# Substitutions in a nanobody against a subtilisin inhibitor domain-containing protein

The target is a bacterial subtilisin inhibitor domain-containing protein.

Target sequence: MASLFASGLLAAPLIATGTASAAPPETDLVLAVYQEETGIESSRLTCDPAAGDHRAAQAACGEIEAAAGDFTQLAGTEPQVCTFDYRPVTVVAFGSWRGTPVQYVEEFPNRCVMEQETGTVFSF

Starting nanobody, numbered sequentially along the chain: QLQLVESGGGLVQAGGSMRLSCAASGSIDGARMGWHRQAPGKQRELVAAIFTRALLYDDSVKGRFTISRDNTKNTVYLQMNSLKVEDTAVYYCARLIGGPPDLAYWGQGTQVTVSS

In silico complex, binder last:
Amino acid sequence: MASLFASGLLAAPLIATGTASAAPPETDLVLAVYQEETGIESSRLTCDPAAGDHRAAQAACGEIEAAAGDFTQLAGTEPQVCTFDYRPVTVVAFGSWRGTPVQYVEEFPNRCVMEQETGTVFSF
Amino acid sequence: QLQLVESGGGLVQAGGSMRLSCAASGSIDGARMGWHRQAPGKQRELVAAIFTRALLYDDSVKGRFTISRDNTKNTVYLQMNSLKVEDTAVYYCARLIGGPPDLAYWGQGTQVTVSS
């Protein structure tokens, strides 16, 4: 709470010299998925609040938070057995998560594996 | 240099079961691990893989084989049930290191022979 007030409380709505509540450090991510069959697909994701053109922005932000911003620790909600089709998918994330730089590149053998390993973050 | 040592192979009758083990010389936590096999005169093929969460199986073994891992023992397992003569091969434990599943560090292999 900004508990610092100007030395007097006045009747008009408040001019307070209290500490402004700092917004969380910025989360602004560019996410990309490449697969030969579909080409490059990309999305912008912001968090706190969740926004951008990601169709599941709130879920994706929650998944990144559950991984403490470490994209190598992303996980989906339910494990599934994937087929052994080799149709490689490359995923890229760069930007910042809560002020910390993100540089993440990973290749998966197919989309099923990518979704199991990264949840909804790269499903847009 | 992660060393991988397979064990548990041998001779088994068709319809039988066998469990292969792969002991790693170091931590496999977070590693992508797999089992490949190579039948005589054929190329090595991925049979099963385990990522952090995802499990992969070749169609020819799905429902019969189960890959698993115990990170506290740095060990990967392959439980093989309902074995068929065409499962006869040298089985290799692998640490998968690239996008294609055939980019891997390998063990020396263990022979599995399924007799009819």

Every structure here is computed, and every effect comes from comparing predicted interfaces rather than from measurement.

Candidate 1. In silico, L55I should lower affinity for the target. In the parent, meaning the best design so far, L55 lies in CDR2 and makes a backbone-to-backbone hydrogen bond with target C82. Isoleucine branches closer to the main chain and might disturb that pairing, but the variant cannot be placed reliably, so the cause is uncertain.

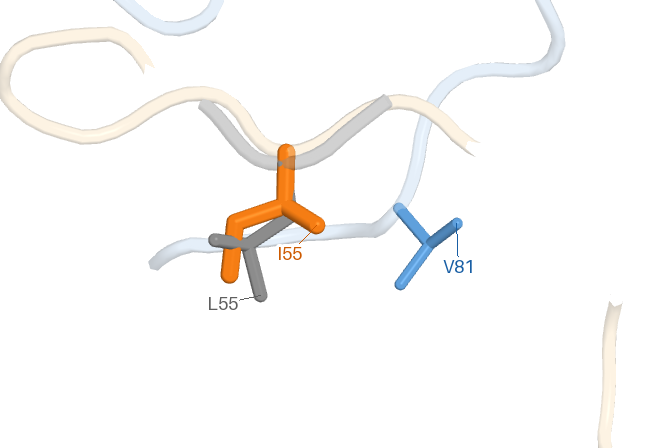
L55I near target V81, with the old side chain gray, the new one orange and target residues blue. The close-ups each come from a single predicted structure, whose polar contacts are dashed; the text follows the consensus of the predictions, so the two can differ.

Candidate 2. L55Y seems to diminish predicted affinity. Tyrosine has the same backbone groups that leucine offers to target C82, yet no dependable complex emerges. Its bulky ring may be harder to accommodate, and the parent keeps L55.

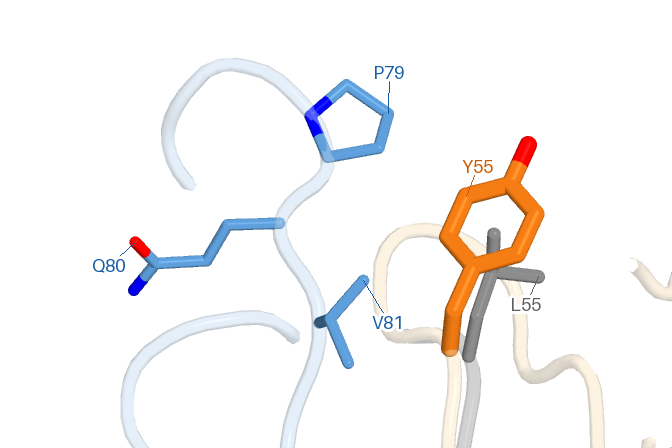
L55Y beside target P79, Q80 and V81.

Candidate 3. The R32N variant's predicted affinity for the target decreases sharply. R32, in CDR1, forms a salt bridge with target E106 and a hydrogen bond to the backbone of target E107. Asparagine is neutral and much shorter, so it probably cannot do both jobs, and the variant has no well-defined binding position.

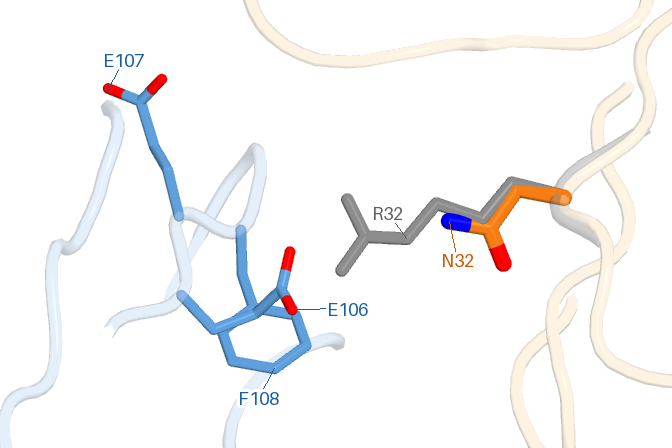
R32N laid onto the parent's pose, with target E106, E107 and F108.

Candidate 4. In silico, Y57F should not appreciably alter affinity. Either ring at this CDR2 position rests against target V81, suggesting that the hydroxyl is dispensable. F57 also pairs its backbone with that of target C82, but without a clear benefit, so the parent stands.

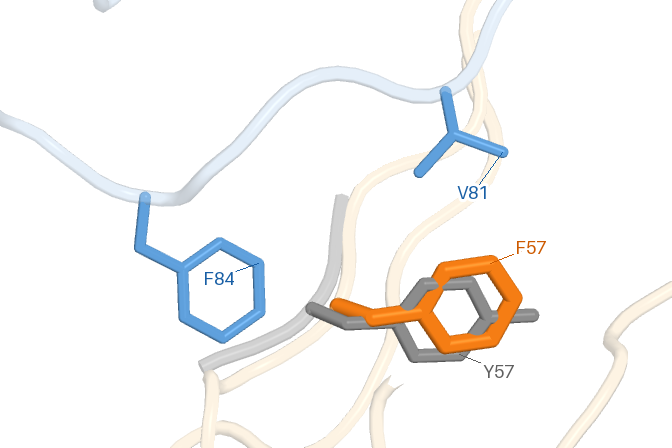
Y57F with target V81 and F84.

Candidate 5. R32S seems to diminish predicted affinity greatly. Serine, like asparagine, lacks the charge and reach that arginine uses to engage target E106 and E107, and again the docking is uncertain. Polarity alone appears insufficient here.

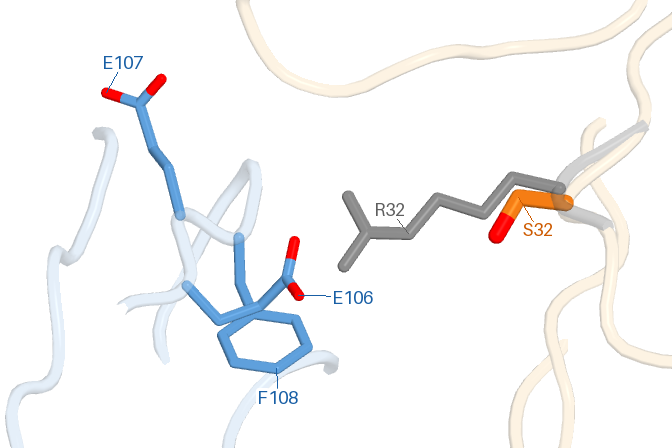
R32S superimposed on the parent's pose, beside target E106, E107 and F108.

Candidate 6. The G99A variant's predicted affinity increases. G99, in CDR3, only grazes target Y86, E107 and P109, whereas alanine packs against target E107 and F108. The added methyl group plausibly fills a small gap, and it may also make the loop less flexible. This design becomes the parent.

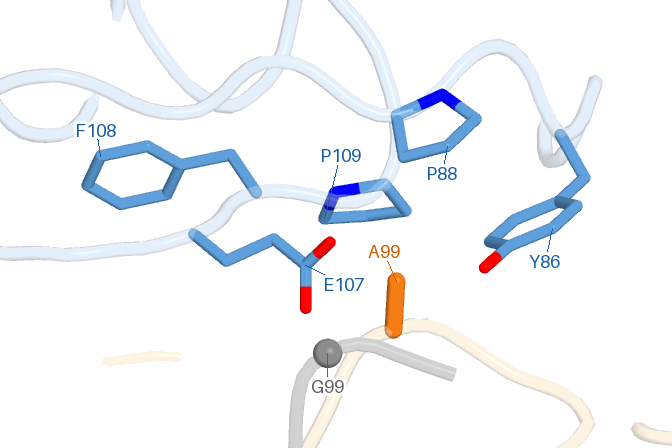
G99A among target Y86, E107, F108 and P109.

Candidate 7. In silico, L55I on the new parent should leave affinity about the same. I55 retains the backbone bond to target C82. Binder L56 gains contact with target C82 but loses target V113, binder Y57 gains backbone bonds to target C82 and F84, and binder T52 loses a hydrogen bond to target E117. These shifts may cancel, and the substitution is not kept.

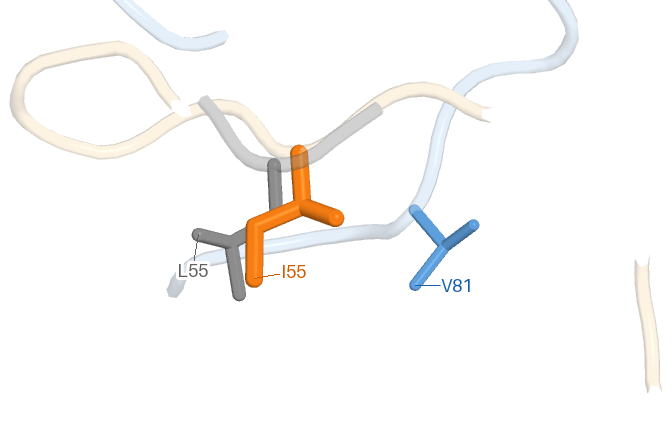
L55I next to target V81.

Candidate 8. F51V seems to diminish modelled affinity severely. The F51 ring in CDR2 lies against target P109 and against V113 and E117 of a target helix. Valine is also hydrophobic but probably too small to span that surface, and the variant finds no convincing fit.

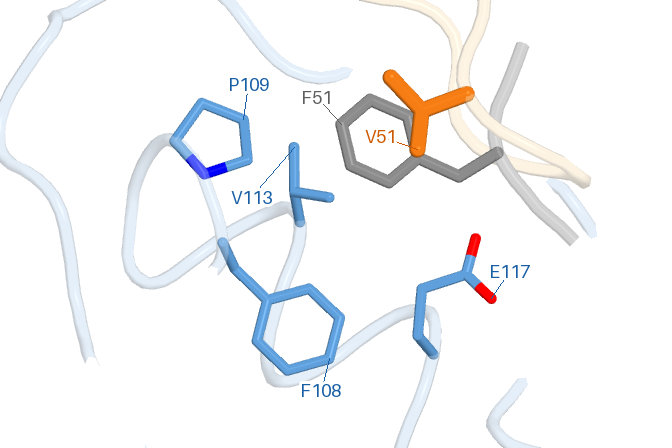
F51V with target F108, P109, V113 and E117.

Candidate 9. The L55R variant's computed affinity decreases. The backbone bond to target C82 survives, and binder R53 even gains a hydrogen bond to the backbone of target A75, so the contacts do not explain the decline. A charged side chain may be less suitable than leucine near the hydrophobic target V81.

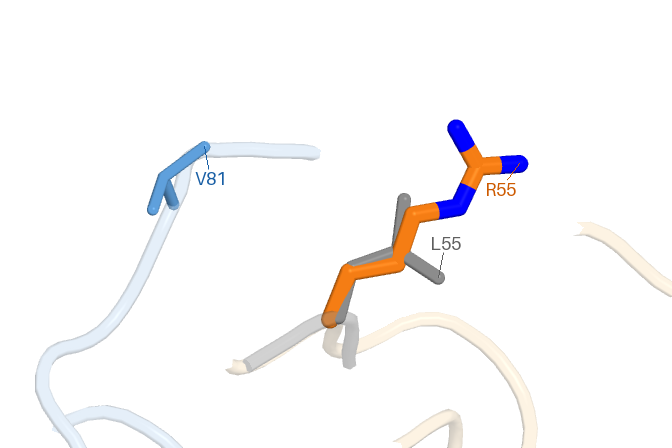
L55R alongside target V81.

Candidate 10. In silico, P100D should raise affinity for the target. Proline at this CDR3 position only brushes target Y86, while aspartate packs against it. In CDR2, L56 gains contact with target C82, and Y57 gains backbone bonds to target C82 and F84. Removing proline's backbone constraint may let the loop settle against the tyrosine. The parent now carries G99A+P100D.

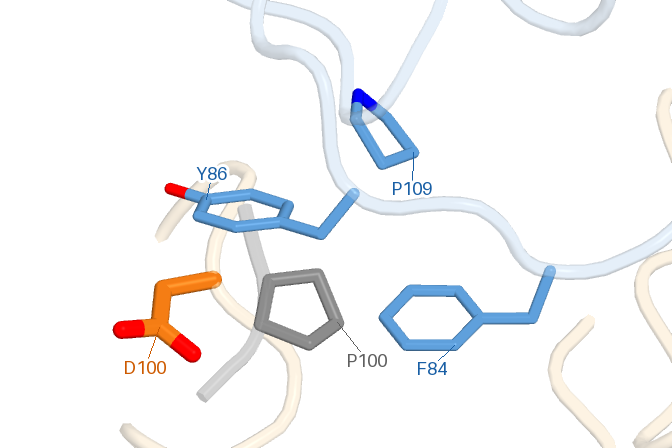
P100D with target F84, Y86 and P109.

Candidate 11. On this parent, L55I seems to diminish predicted affinity greatly. The backbone bond to target C82 persists, binder R53 gains a hydrogen bond to the backbone of target A75, and binder K62 loses one to target T83. These modest changes do not readily account for so large a drop. Notice that the same substitution fares differently in different parents.

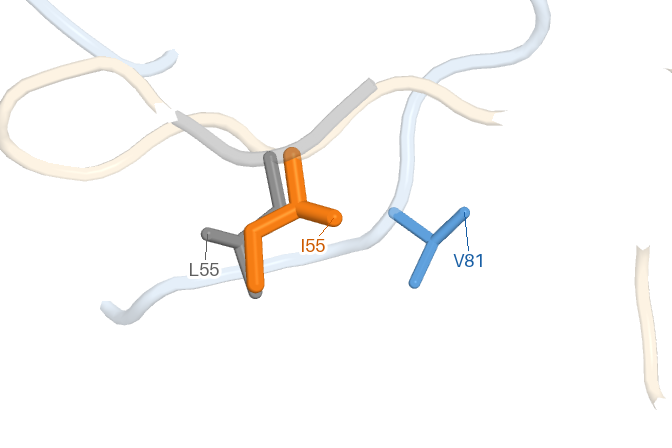
L55I shown with target V81.

Candidate 12. The A54M variant's predicted affinity falls steeply. A54, in CDR2, nestles against V113, Q116 and E117 of the target helix, and its backbone hydrogen-bonds to that E117. Methionine probably needs more room than this site allows, although the variant yields no trustworthy structure in which to check for a clash.

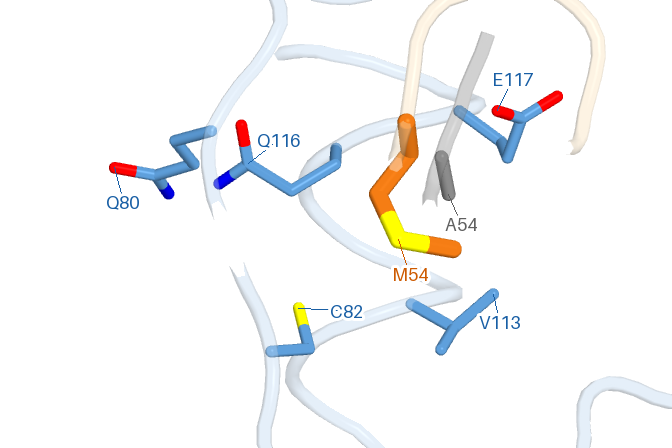
A54M among target Q80, C82, V113, Q116 and E117.

Candidate 13. In silico, Y57I should have little effect on affinity. Isoleucine preserves the packing against target V81 and the backbone bond to target C82. The backbone bond to target F84 disappears, as does the bond from binder K62 to target T83. Position 57 appears to manage without an aromatic ring, but the parent retains tyrosine.

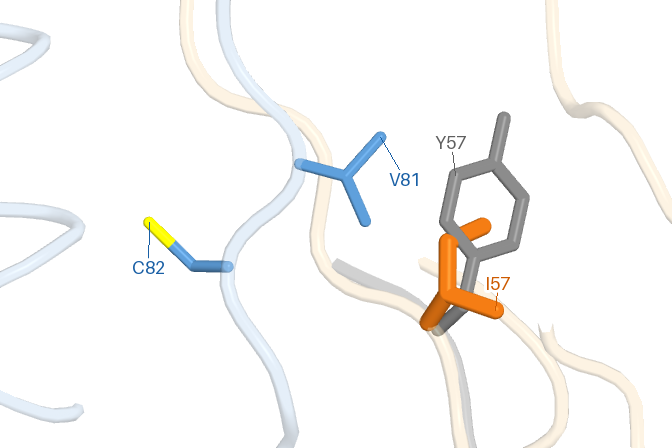
Y57I beside target V81 and C82.

Candidate 14. A99V seems to diminish computed affinity. Valine keeps alanine's contacts with target E107, F108 and P109 and adds target Y86. However, binder D100 loses its own packing against that tyrosine, and binder L56 loses target C82. The larger, branched side chain may gain its contact by displacing its neighbours, and A99 stays.

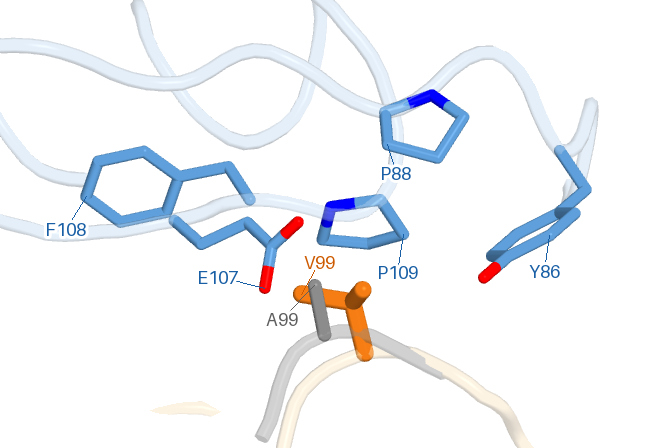
A99V surrounded by target Y86, E107, F108 and P109.

Candidate 15. The D100M variant's predicted affinity is roughly maintained. Methionine also packs against target Y86, suggesting that the earlier gain does not depend on aspartate's charge. Binder L56 loses contact with target C82, and binder Y57 and K62 lose hydrogen bonds to target F84 and T83, respectively, at little apparent cost. The parent is unchanged.

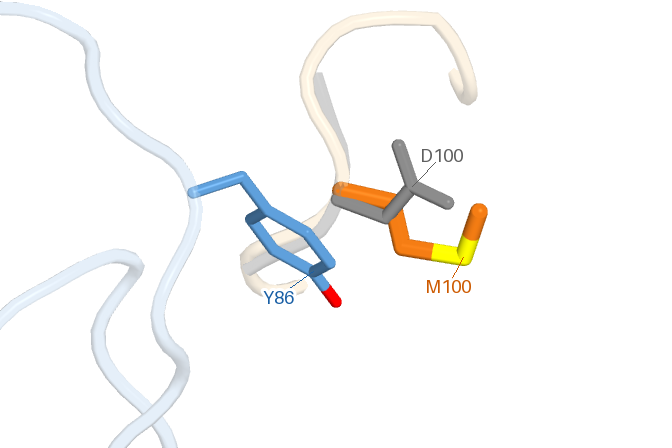
D100M next to target Y86.

Candidate 16. In silico, L56V should not noticeably alter affinity. L56, in CDR2, contacts target C82, F84 and V113, and the shorter valine reaches only the first two. Binder K62 also loses its bond to target T83. The remaining hydrophobic packing seems sufficient, but valine is not carried forward.

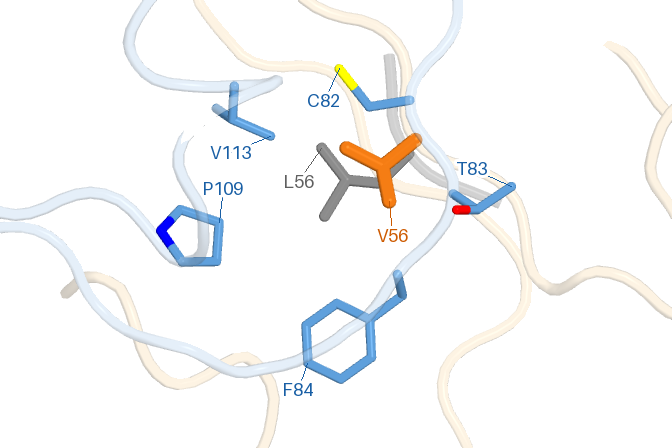
L56V with target C82, T83, F84 and V113.

Candidate 17. R53G seems to enhance predicted affinity. R53, in CDR2, packs against target A75 and bonds through its backbone to target E117. Glycine keeps that bond and adds a backbone pairing with target Q80. Binder T52 takes over the contact with target A75, while binder L55 gains packing against target P79 and a backbone bond to target Q80. Target E117 loses one hydrogen bond from binder T52 and its packing with binder A54. Glycine's small size and conformational freedom may let the two main chains draw closer, and the substitution is kept.

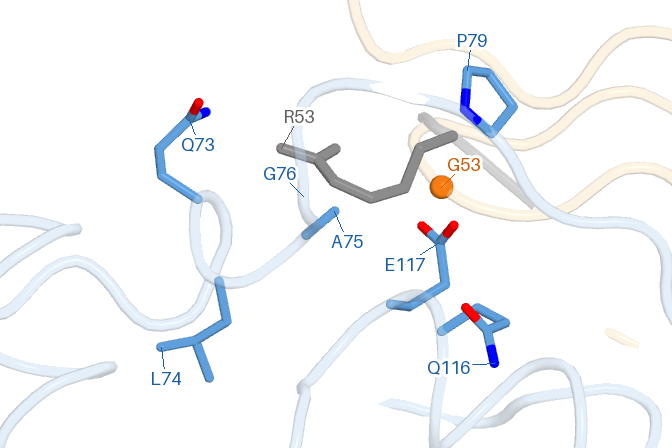
R53G near target A75, P79, Q116 and E117.

The best design overall is G99A+P100D+R53G. Its interface is modelled with confidence, and it is predicted to bind far better than the starting nanobody.

Final sequence: QLQLVESGGGLVQAGGSMRLSCAASGSIDGARMGWHRQAPGKQRELVAAIFTGALLYDDSVKGRFTISRDNTKNTVYLQMNSLKVEDTAVYYCARLIGADPDLAYWGQGTQVTVSS

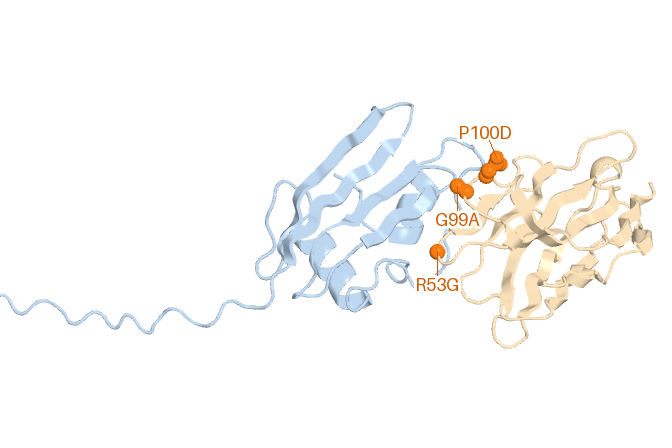
The final complex, with the target pale blue, the binder pale orange and the G99A, P100D and R53G positions as orange spheres.

Against this target, the predictions favor a CDR2 that pairs its backbone with target Q80 and C82 while covering the helix at target V113, Q116 and E117. In the binder, that means a large aromatic at 51, glycine at 53, a small side chain at 54 and leucine at 55. Binder positions 56 and 57, facing target F84 and V81, tolerate the hydrophobic alternatives tried. Binder T52 and framework L46 also touch the target but remain untested.

In CDR1, the predictions favor the long, positive R32 opposite target E106. In CDR3, they favor alanine at 99, against target E107, F108 and P109, and a residue at 100 that packs against target Y86, where aspartate and methionine do about equally well. They argue against short polar residues at binder position 32, shrinking 51, enlarging 54, going beyond alanine to valine at 99, and replacing L55 with isoleucine, tyrosine or arginine.